# Side-chain choices in a nanobody against a DUF5606 domain-containing protein

A glutamine on a strand of the target, a bacterial DUF5606 domain-containing protein, played a double role in the starting model: it hydrogen-bonded to the nanobody's backbone and offered a packing surface to one of its leucines. All structures and binding effects described here were computed, and none was measured experimentally.

Target sequence: MEFNKIIAVTGKPGLFEILSQTKTGVIVKSIVDGKRFPITATHNVSLLENIAIYTYEEEVPLAKIFKNIADKEDNKEAISHKESAAKLTEYFSEILPDFDEERVYASNIKKVIQWYNTLAKANFDFNTLAVEAVTAEEEE

Starting nanobody (VHH, 116 residues): QLQLVESGGGLVQAGGSLRLSCTASGSPLKQGWFRQGPGKEREFVAYIFVILGVPYYADSVKGRFTISRDNAKNTLYLQMNSLKSEDTAVYYCAAQTIETINRWVWGKGTRVTVSS

Structure prediction before any mutation:
């Protein structure tokens, strides 16, 4: 399972892995229940590799956030996304201390944690996440 | 297997427009453009999630450049408007397939020179 094949689909809970390409779209598999179905241009799709979280100084890619959670949790599940907004926000402050509290809502934090736990339950290898995207400060 | 052929580069005056083309030999999942200016690192310009038609742009070109694709011809276009001297670069077509989604495959590039 490769991070750059993972999508979120508006109106559909969970995460999906792109399996194959068709003439009109892609075939995906739900990471939660393994069901396969087509996604076409009529769907609103977000590639996880293109998602970032605002901080007061820069946008931080979701991949880096997932790597930070995985390092904290020894590649295991994080806290439940069903915890209170206050508890989720406190947890997220440990992961990304400078997140922009005016742009990043509790619902965004809940979704990030839920997505992390979805991948952790599916045994995603968080060590495969590229650190270079975070260090693209013009260093090697 | 995947090959990319760019065309449409040339000399253009500042404020002008130019359209680049890139024909792919294969079935790209993502196809896009990068550029490398004189003495600069190669930088992202734009790409499209091919079949789904979802475009992504670098901030420096938003509102001026438009990426599009003719799927029947397997050809990617970059419409460049309101060109500036800093847009002078070699423009590289790039693509990823579902099999090679971890890295970009590159074309040979096409030169764009924006004169004042």
């Amino acid at each position: 399972m490769e991070f750059n094949k993972i999508i979120a689909v508006t109106g559909k809970p969970g995460l999906f892995e792109i399996l194959s390409q068709t003439k009109t779209g892609v075939i995906v598999k739900s990471i939660v229940d393994g069901k396969r179905f087509p996604i076409t241009a009529t769907h609103n799709v977000s590639l996880l590799e293109n998602i970032a979280i605002y901080t007061y100084e820069e946008e931080v890619p979701l991949a880096k956030i997932f790597k930070n959670i995985a390092d904290k949790e020894d590649n295991k599940e994080a806290i439940s996304h069903k915890e209170s907004a206050a508890k989720l926000t406190e947890y997220f402050s440990e992961i990304l201390p400078d997140f922009d509290e005016e742009r990043v809502y509790a619902s965004n934090i809940k979704k990030v944690i839920q997505w992390y736990n979805t991948l952790a339950k599916a045994n995603f290898d968080f060590n495969t996440l590229a650190v270079e995207a975070v260090t693209a400060e013009e260093e090697e | 297997q995947l090959q990319l052929v760019e065309s449409g580069g040339g000399l253009v005056q500042a404020g002008g427009s130019l359209r680049l083309s890139c024909t792919a030999s294969g079935s790209p999942l993502k196809q896009g453009w990068f550029r490398q200016g004189p003495g600069k690192e190669r930088e992202f310009v734009a790409y499209i999630f091919v079949i789904l038609g979802v475009p992504y742009y670098a901030d420096s070109v938003k509102g001026r450049f438009t990426i599009s694709r003719d799927n029947a011809k397997n050809t990617l276009y970059l419409q460049m408007n309101s060109l500036k001297s800093e847009d002078t670069a070699v423009y590289y077509c790039a693509a990823q397939t579902i099999e090679t989604i971890n890295r970009w495959v590159w074309g040979k590039g096409t030169r764009v020179t924006v004169s004042s």

Residues are numbered sequentially along each chain, not by an antibody scheme. The glutamine was target Q21, and its partners were binder P28 and L29. Binder F49, L52 and I98 lay against a largely hydrophobic surface that included target I18, I39, V45 and L47, while polar contacts involved target E2, N4, K5, E49 and N50. Each variant was made from, and compared with, the best design at that point, called the parent sequence.

## Variant 1: I101→R

With I101→R, the binder was predicted to hold the target less tightly. Binder I101 had packed against target N4 and K5 and made a backbone hydrogen bond to N4, but the arginine variant could not be placed reliably. A long, positive side chain may have been unwelcome beside target K5. The parent sequence was kept.

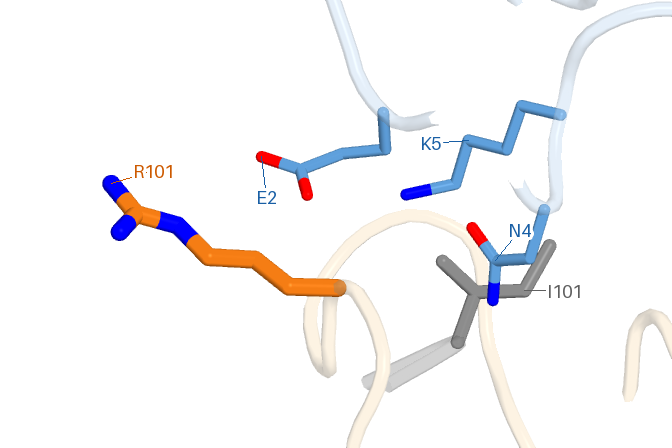
Binder I101→R near target E2, N4 and K5, with the old side chain in gray, the new one in orange and target residues in blue. Each close-up shows one of several predicted models, with close polar atoms joined by dashes; the description keeps to bonds found in a majority of the models.

## Variant 2: I98→Y

In this binder, I98→Y reduced predicted binding and was set aside. Binder I98, in the CDR3 loop, had rested on target strand residues I18 and S20, with a backbone hydrogen bond to K5. No dependable arrangement emerged for tyrosine, whose rigid ring and hydroxyl perhaps fitted poorly where a smaller, nonpolar group had sat.

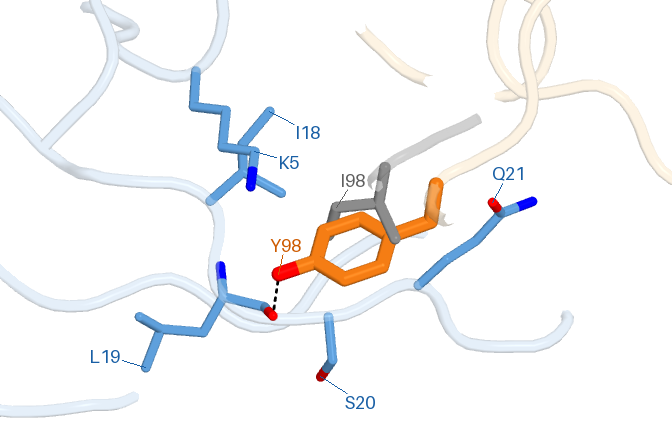
Binder I98→Y with target K5, I18, S20 and Q21.

## Variant 3: N102→S

The computed affinity of the N102→S variant came out about even with that of the parent sequence, which was retained. Binder N102 had hydrogen-bonded to target E2 and N4, whereas the shorter serine only grazed N4. Those bonds probably added little, as often happens when water can satisfy the same polar groups.

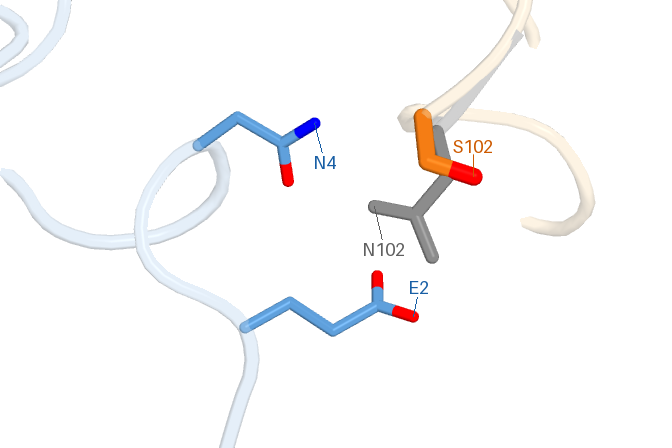
Binder N102→S beside target E2 and N4.

## Variant 4: Y47→I

On this prediction, Y47→I made binding weaker, so tyrosine stayed. Binder Y47 had both leaned on and hydrogen-bonded to N50, in a target helix. The variant's placement was uncertain, but isoleucine lacks the reach, flat face and hydroxyl of tyrosine, and any of these could have mattered.

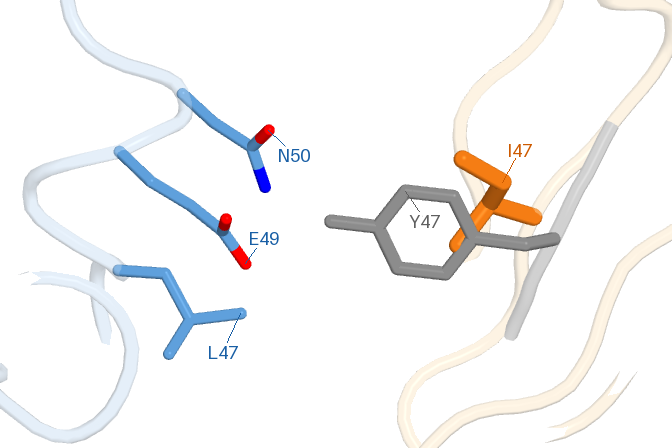
Binder Y47→I, laid onto the earlier design's pose, with target L47, E49 and N50.

## Variant 5: L52→F

Under L52→F, the modelled affinity moved upward. Binder L52, in CDR2, had contacted target I39, T40 and V45; phenylalanine kept these and also reached V26 and A41. Elsewhere, binder F49 gained packing against target I7, and binder I98 against target K5. The larger ring seemed to cover this mostly hydrophobic patch more fully, and F52 was carried forward.

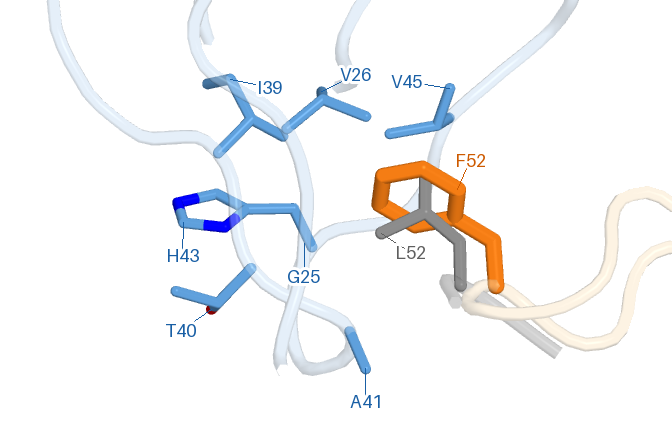
Binder L52→F among target V26, I39, T40, A41 and V45.

## Variant 6: Y56→Q

Relative to the parent sequence, Y56→Q weakened the predicted association and was not kept. Binder Y56 had lain against target N50, and the glutamine variant gave no trustworthy geometry. Although glutamine can hydrogen-bond with asparagine, a flexible chain was probably a poor replacement for a flat packing surface.

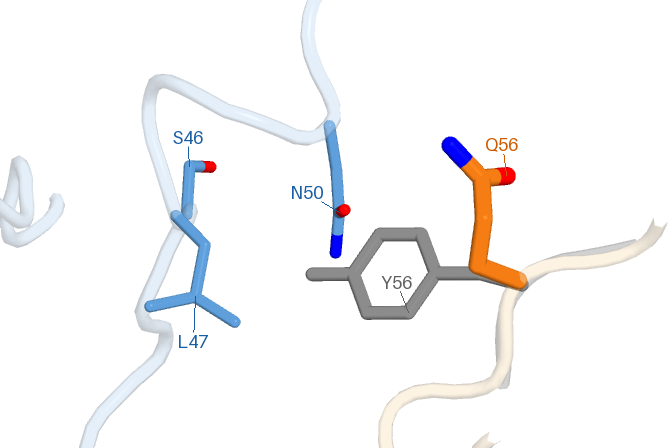
Binder Y56→Q with target S46, L47 and N50.

## Variant 7: L29→G

With L29→G, the modelled binder appeared to bind far less tightly, and leucine was retained. Binder L29, in CDR1, had packed against target Q21; with glycine, the binding mode was unresolved. Removing the side chain may have both cost that packing and loosened a loop whose neighbouring P28 and K30 also engaged the target.

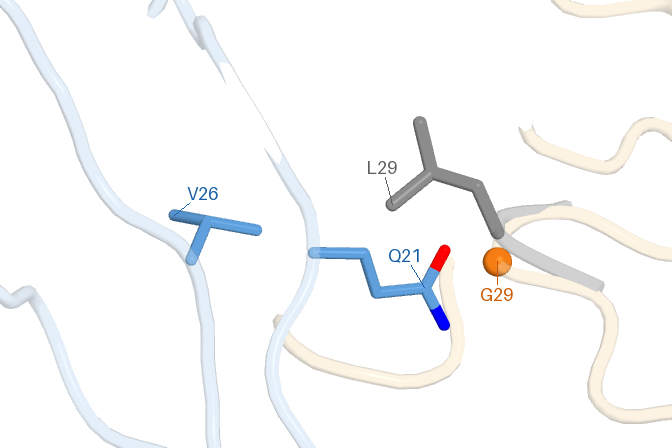
Binder L29→G, superimposed on the earlier design's pose, with target Q21 and V26.

## Variant 8: I51→V

In this binder, I51→V boosted predicted binding. In the parent sequence, binder I51 touched target Q21 and G25. Valine kept these contacts and added target T24, which isoleucine had also reached in the starting design. Being one carbon smaller but similarly branched, valine may have sat more comfortably against this target loop. V51 joined F52 in the parent sequence.

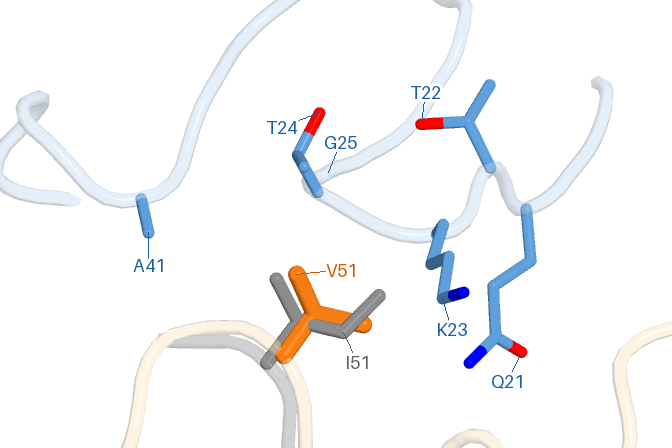
Binder I51→V beside target Q21, T24 and G25.

## Variant 9: L29→F

The predicted affinity of the L29→F variant came out far behind, and the parent sequence stood. Phenylalanine kept leucine's contact with target Q21 and added target I18. However, binder F49 lost its packing against target I7 and I18, and binder K30 lost target L47. The ring apparently made its gain at its neighbours' expense. Together with the glycine result, this suggested that position 29 suited an intermediate size.

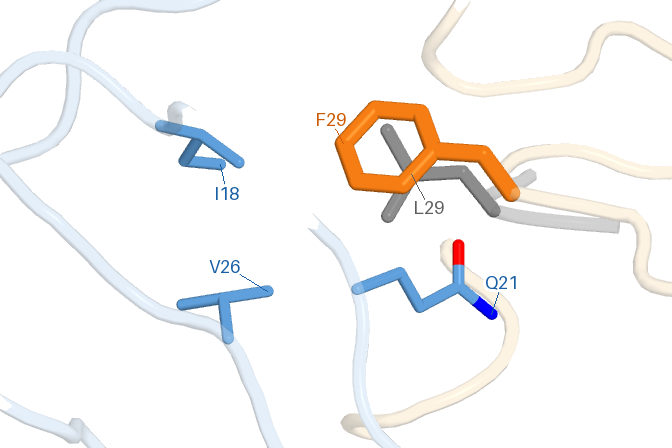
Binder L29→F with target I18, Q21 and V26.

## Variant 10: I98→E

By this calculation, I98→E made binding much weaker and was dropped. Binder I98 had packed against target K5 and I18 in the parent sequence, while the glutamate variant could not be positioned with confidence. Any attraction to the lysine was presumably outweighed by the cost of putting a charge against I18. As with tyrosine, the result pointed to a preference for a compact, nonpolar side chain.

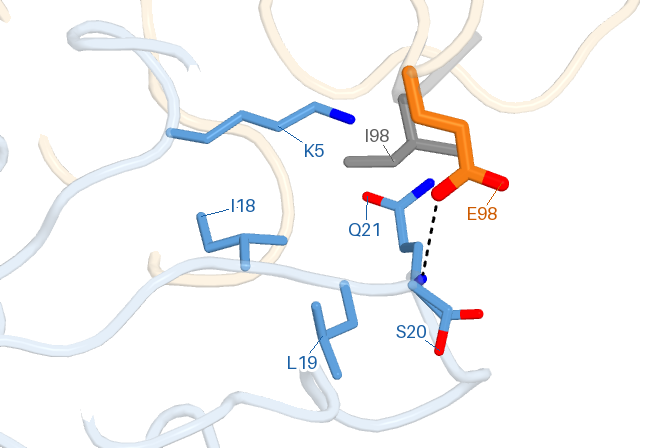
Binder I98→E near target K5, I18 and S20.

## Variant 11: Y56→F

Under Y56→F, the computed affinity hardly moved, and the parent sequence kept its tyrosine. Both rings packed against target N50. Because the substitution removed only the hydroxyl, it suggested that the ring supplied most of the benefit at binder position 56, consistent with the glutamine result.

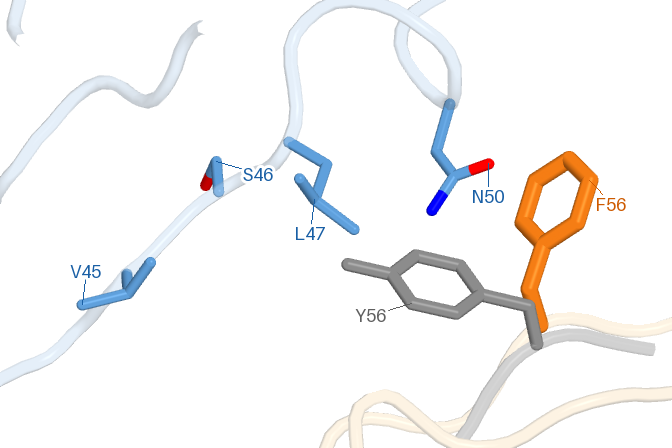
Binder Y56→F with target V45, S46, L47 and N50.

## Variant 12: F49→N

Relative to the parent sequence, F49→N greatly weakened the modelled association, so phenylalanine remained. Binder F49 had covered target I7, I18, V45 and L47, all hydrophobic strand residues. No reliable complex was obtained with asparagine, which was probably too short to span that surface and too polar to be buried against it.

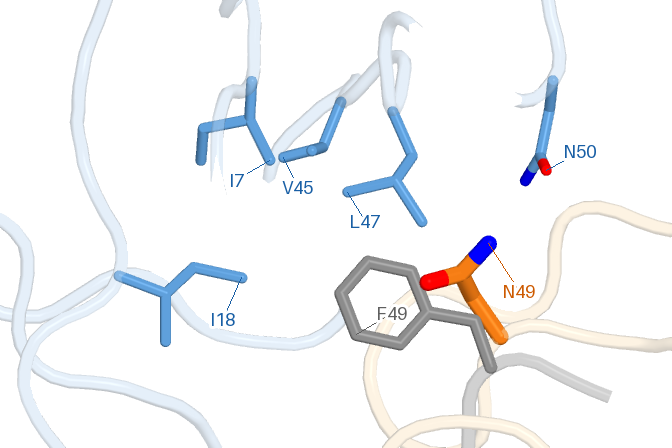
Binder F49→N among target I7, I18, V45 and L47.

## Variant 13: N102→S

With N102→S, this time in a parent sequence carrying V51 and F52, the binder was predicted to bind about as tightly. Serine again gave up the hydrogen bonds to target E2 and N4, and only brushed those residues. Asparagine was kept, though its bonds looked dispensable in both backgrounds.

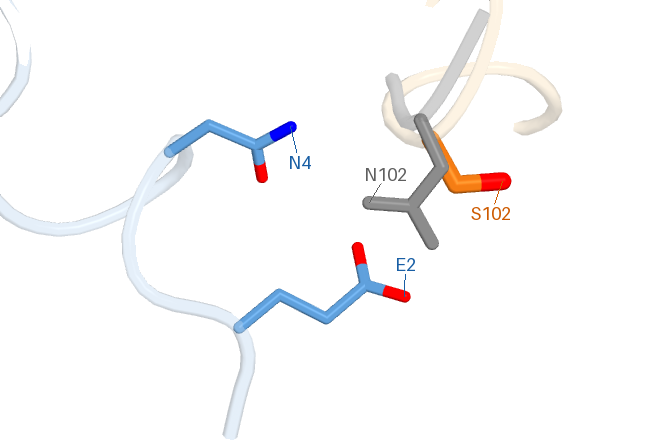
Binder N102→S with target E2 and N4.

## Variant 14: V54→L

In this binder, V54→L improved computed binding and was carried forward. Valine and leucine each made only glancing contact with target V45, and binder F49 lost its packing against that same residue. The contacts did not explain the improvement.

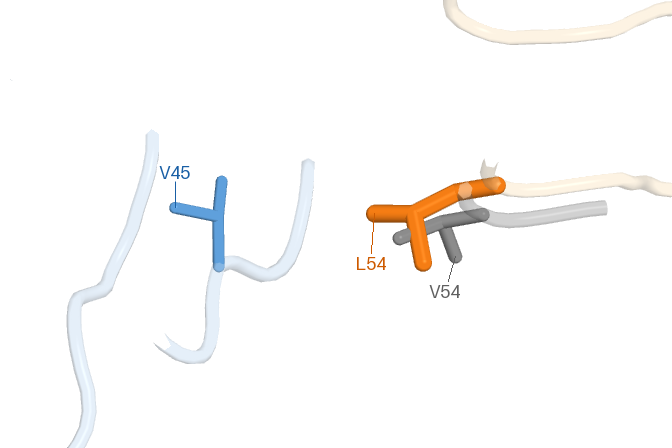
Binder V54→L beside target V45.

## Variant 15: I101→G

The expected affinity of the I101→G variant came out ahead of that of the parent sequence. Binder I101 had packed against target E2, N4 and K5. Glycine shed that packing but preserved the backbone hydrogen bond to N4, and binder Q96 gained a hydrogen bond to the same residue. Less bulk or greater backbone freedom may have helped CDR3 settle against this polar segment, a reading that also fitted the setback with arginine. G101 was carried forward.

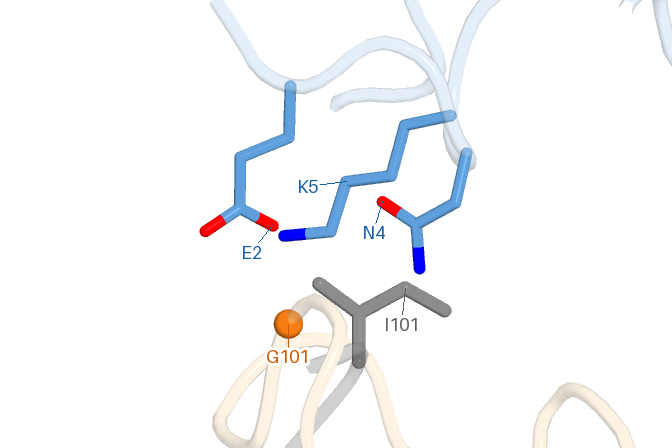
Binder I101→G near target E2, N4 and K5.

## Variant 16: Y56→E

On this prediction, Y56→E made binding far weaker, and tyrosine stayed. Glutamate still packed against target N50, as tyrosine had, but binder Y47 lost its contact with target L47. Losing the ring probably hurt, as it had with glutamine, and the negative charge may have added a cost for shedding water at the interface.

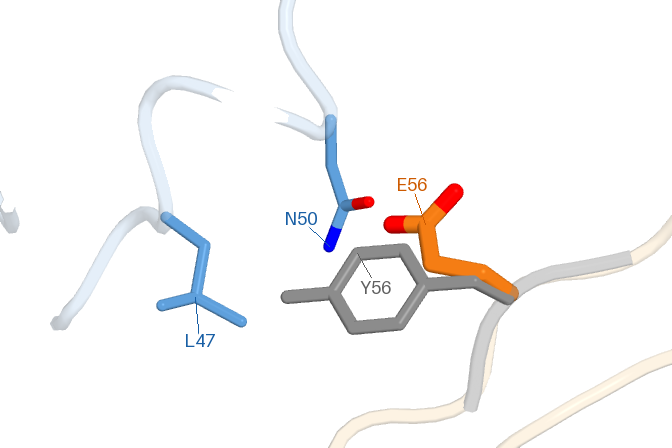
Binder Y56→E with target L47 and N50.

## The best-ranked design

The best design carried I51→V + L52→F + V54→L + I101→G, and its predicted binding was far better than that of the starting nanobody.

Final sequence: QLQLVESGGGLVQAGGSLRLSCTASGSPLKQGWFRQGPGKEREFVAYIFVVFGLPYYADSVKGRFTISRDNAKNTLYLQMNSLKSEDTAVYYCAAQTIETGNRWVWGKGTRVTVSS

Its interface was modelled with confidence. Binder F49 lay on target I18 and L47, with binder F52 on the patch around target I39 and V45. Binder Y47 hydrogen-bonded to target E49 and N50, and binder K30 formed a salt bridge with E49. The target's C-terminal tail also took part: its V134 met binder F44, T135 and A136 met binder F34, E137 met binder W106, and E140 formed a salt bridge with binder R103. No variant directly tested the tail contacts or the K30 salt bridge.

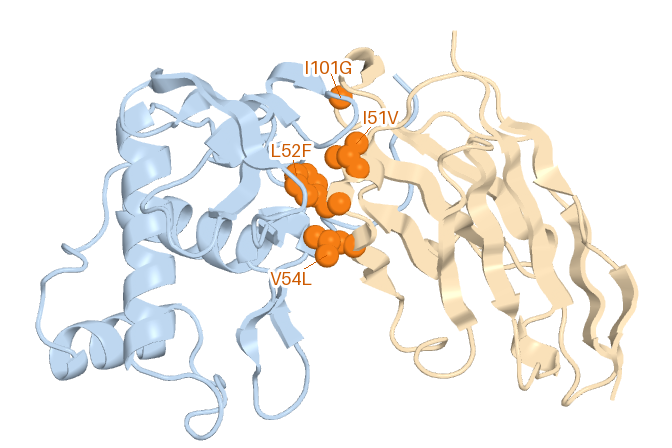
The whole final complex, with the target in pale blue, the binder in pale orange and side chains that differ from the start as orange spheres.

## What this target wants from a binder

The predictions favored hydrophobic side chains sized to the target's strand surface: phenylalanine at binder positions 49 and 52, leucine at 29, isoleucine at 98 and the smaller valine at 51. Leucine was preferred to valine at 54, for reasons that remained unclear. Facing target N50, they favored tyrosine at binder position 47 and an aromatic ring, with or without a hydroxyl, at 56. Near target N4, glycine at binder position 101 was preferred, while 102 accepted asparagine or serine.

The choices to avoid, on these predictions, were a small polar residue at binder position 49, glutamate or tyrosine at 98, arginine at 101, loss of the ring at 47 or 56, and either removing the side chain at 29 or enlarging it to phenylalanine.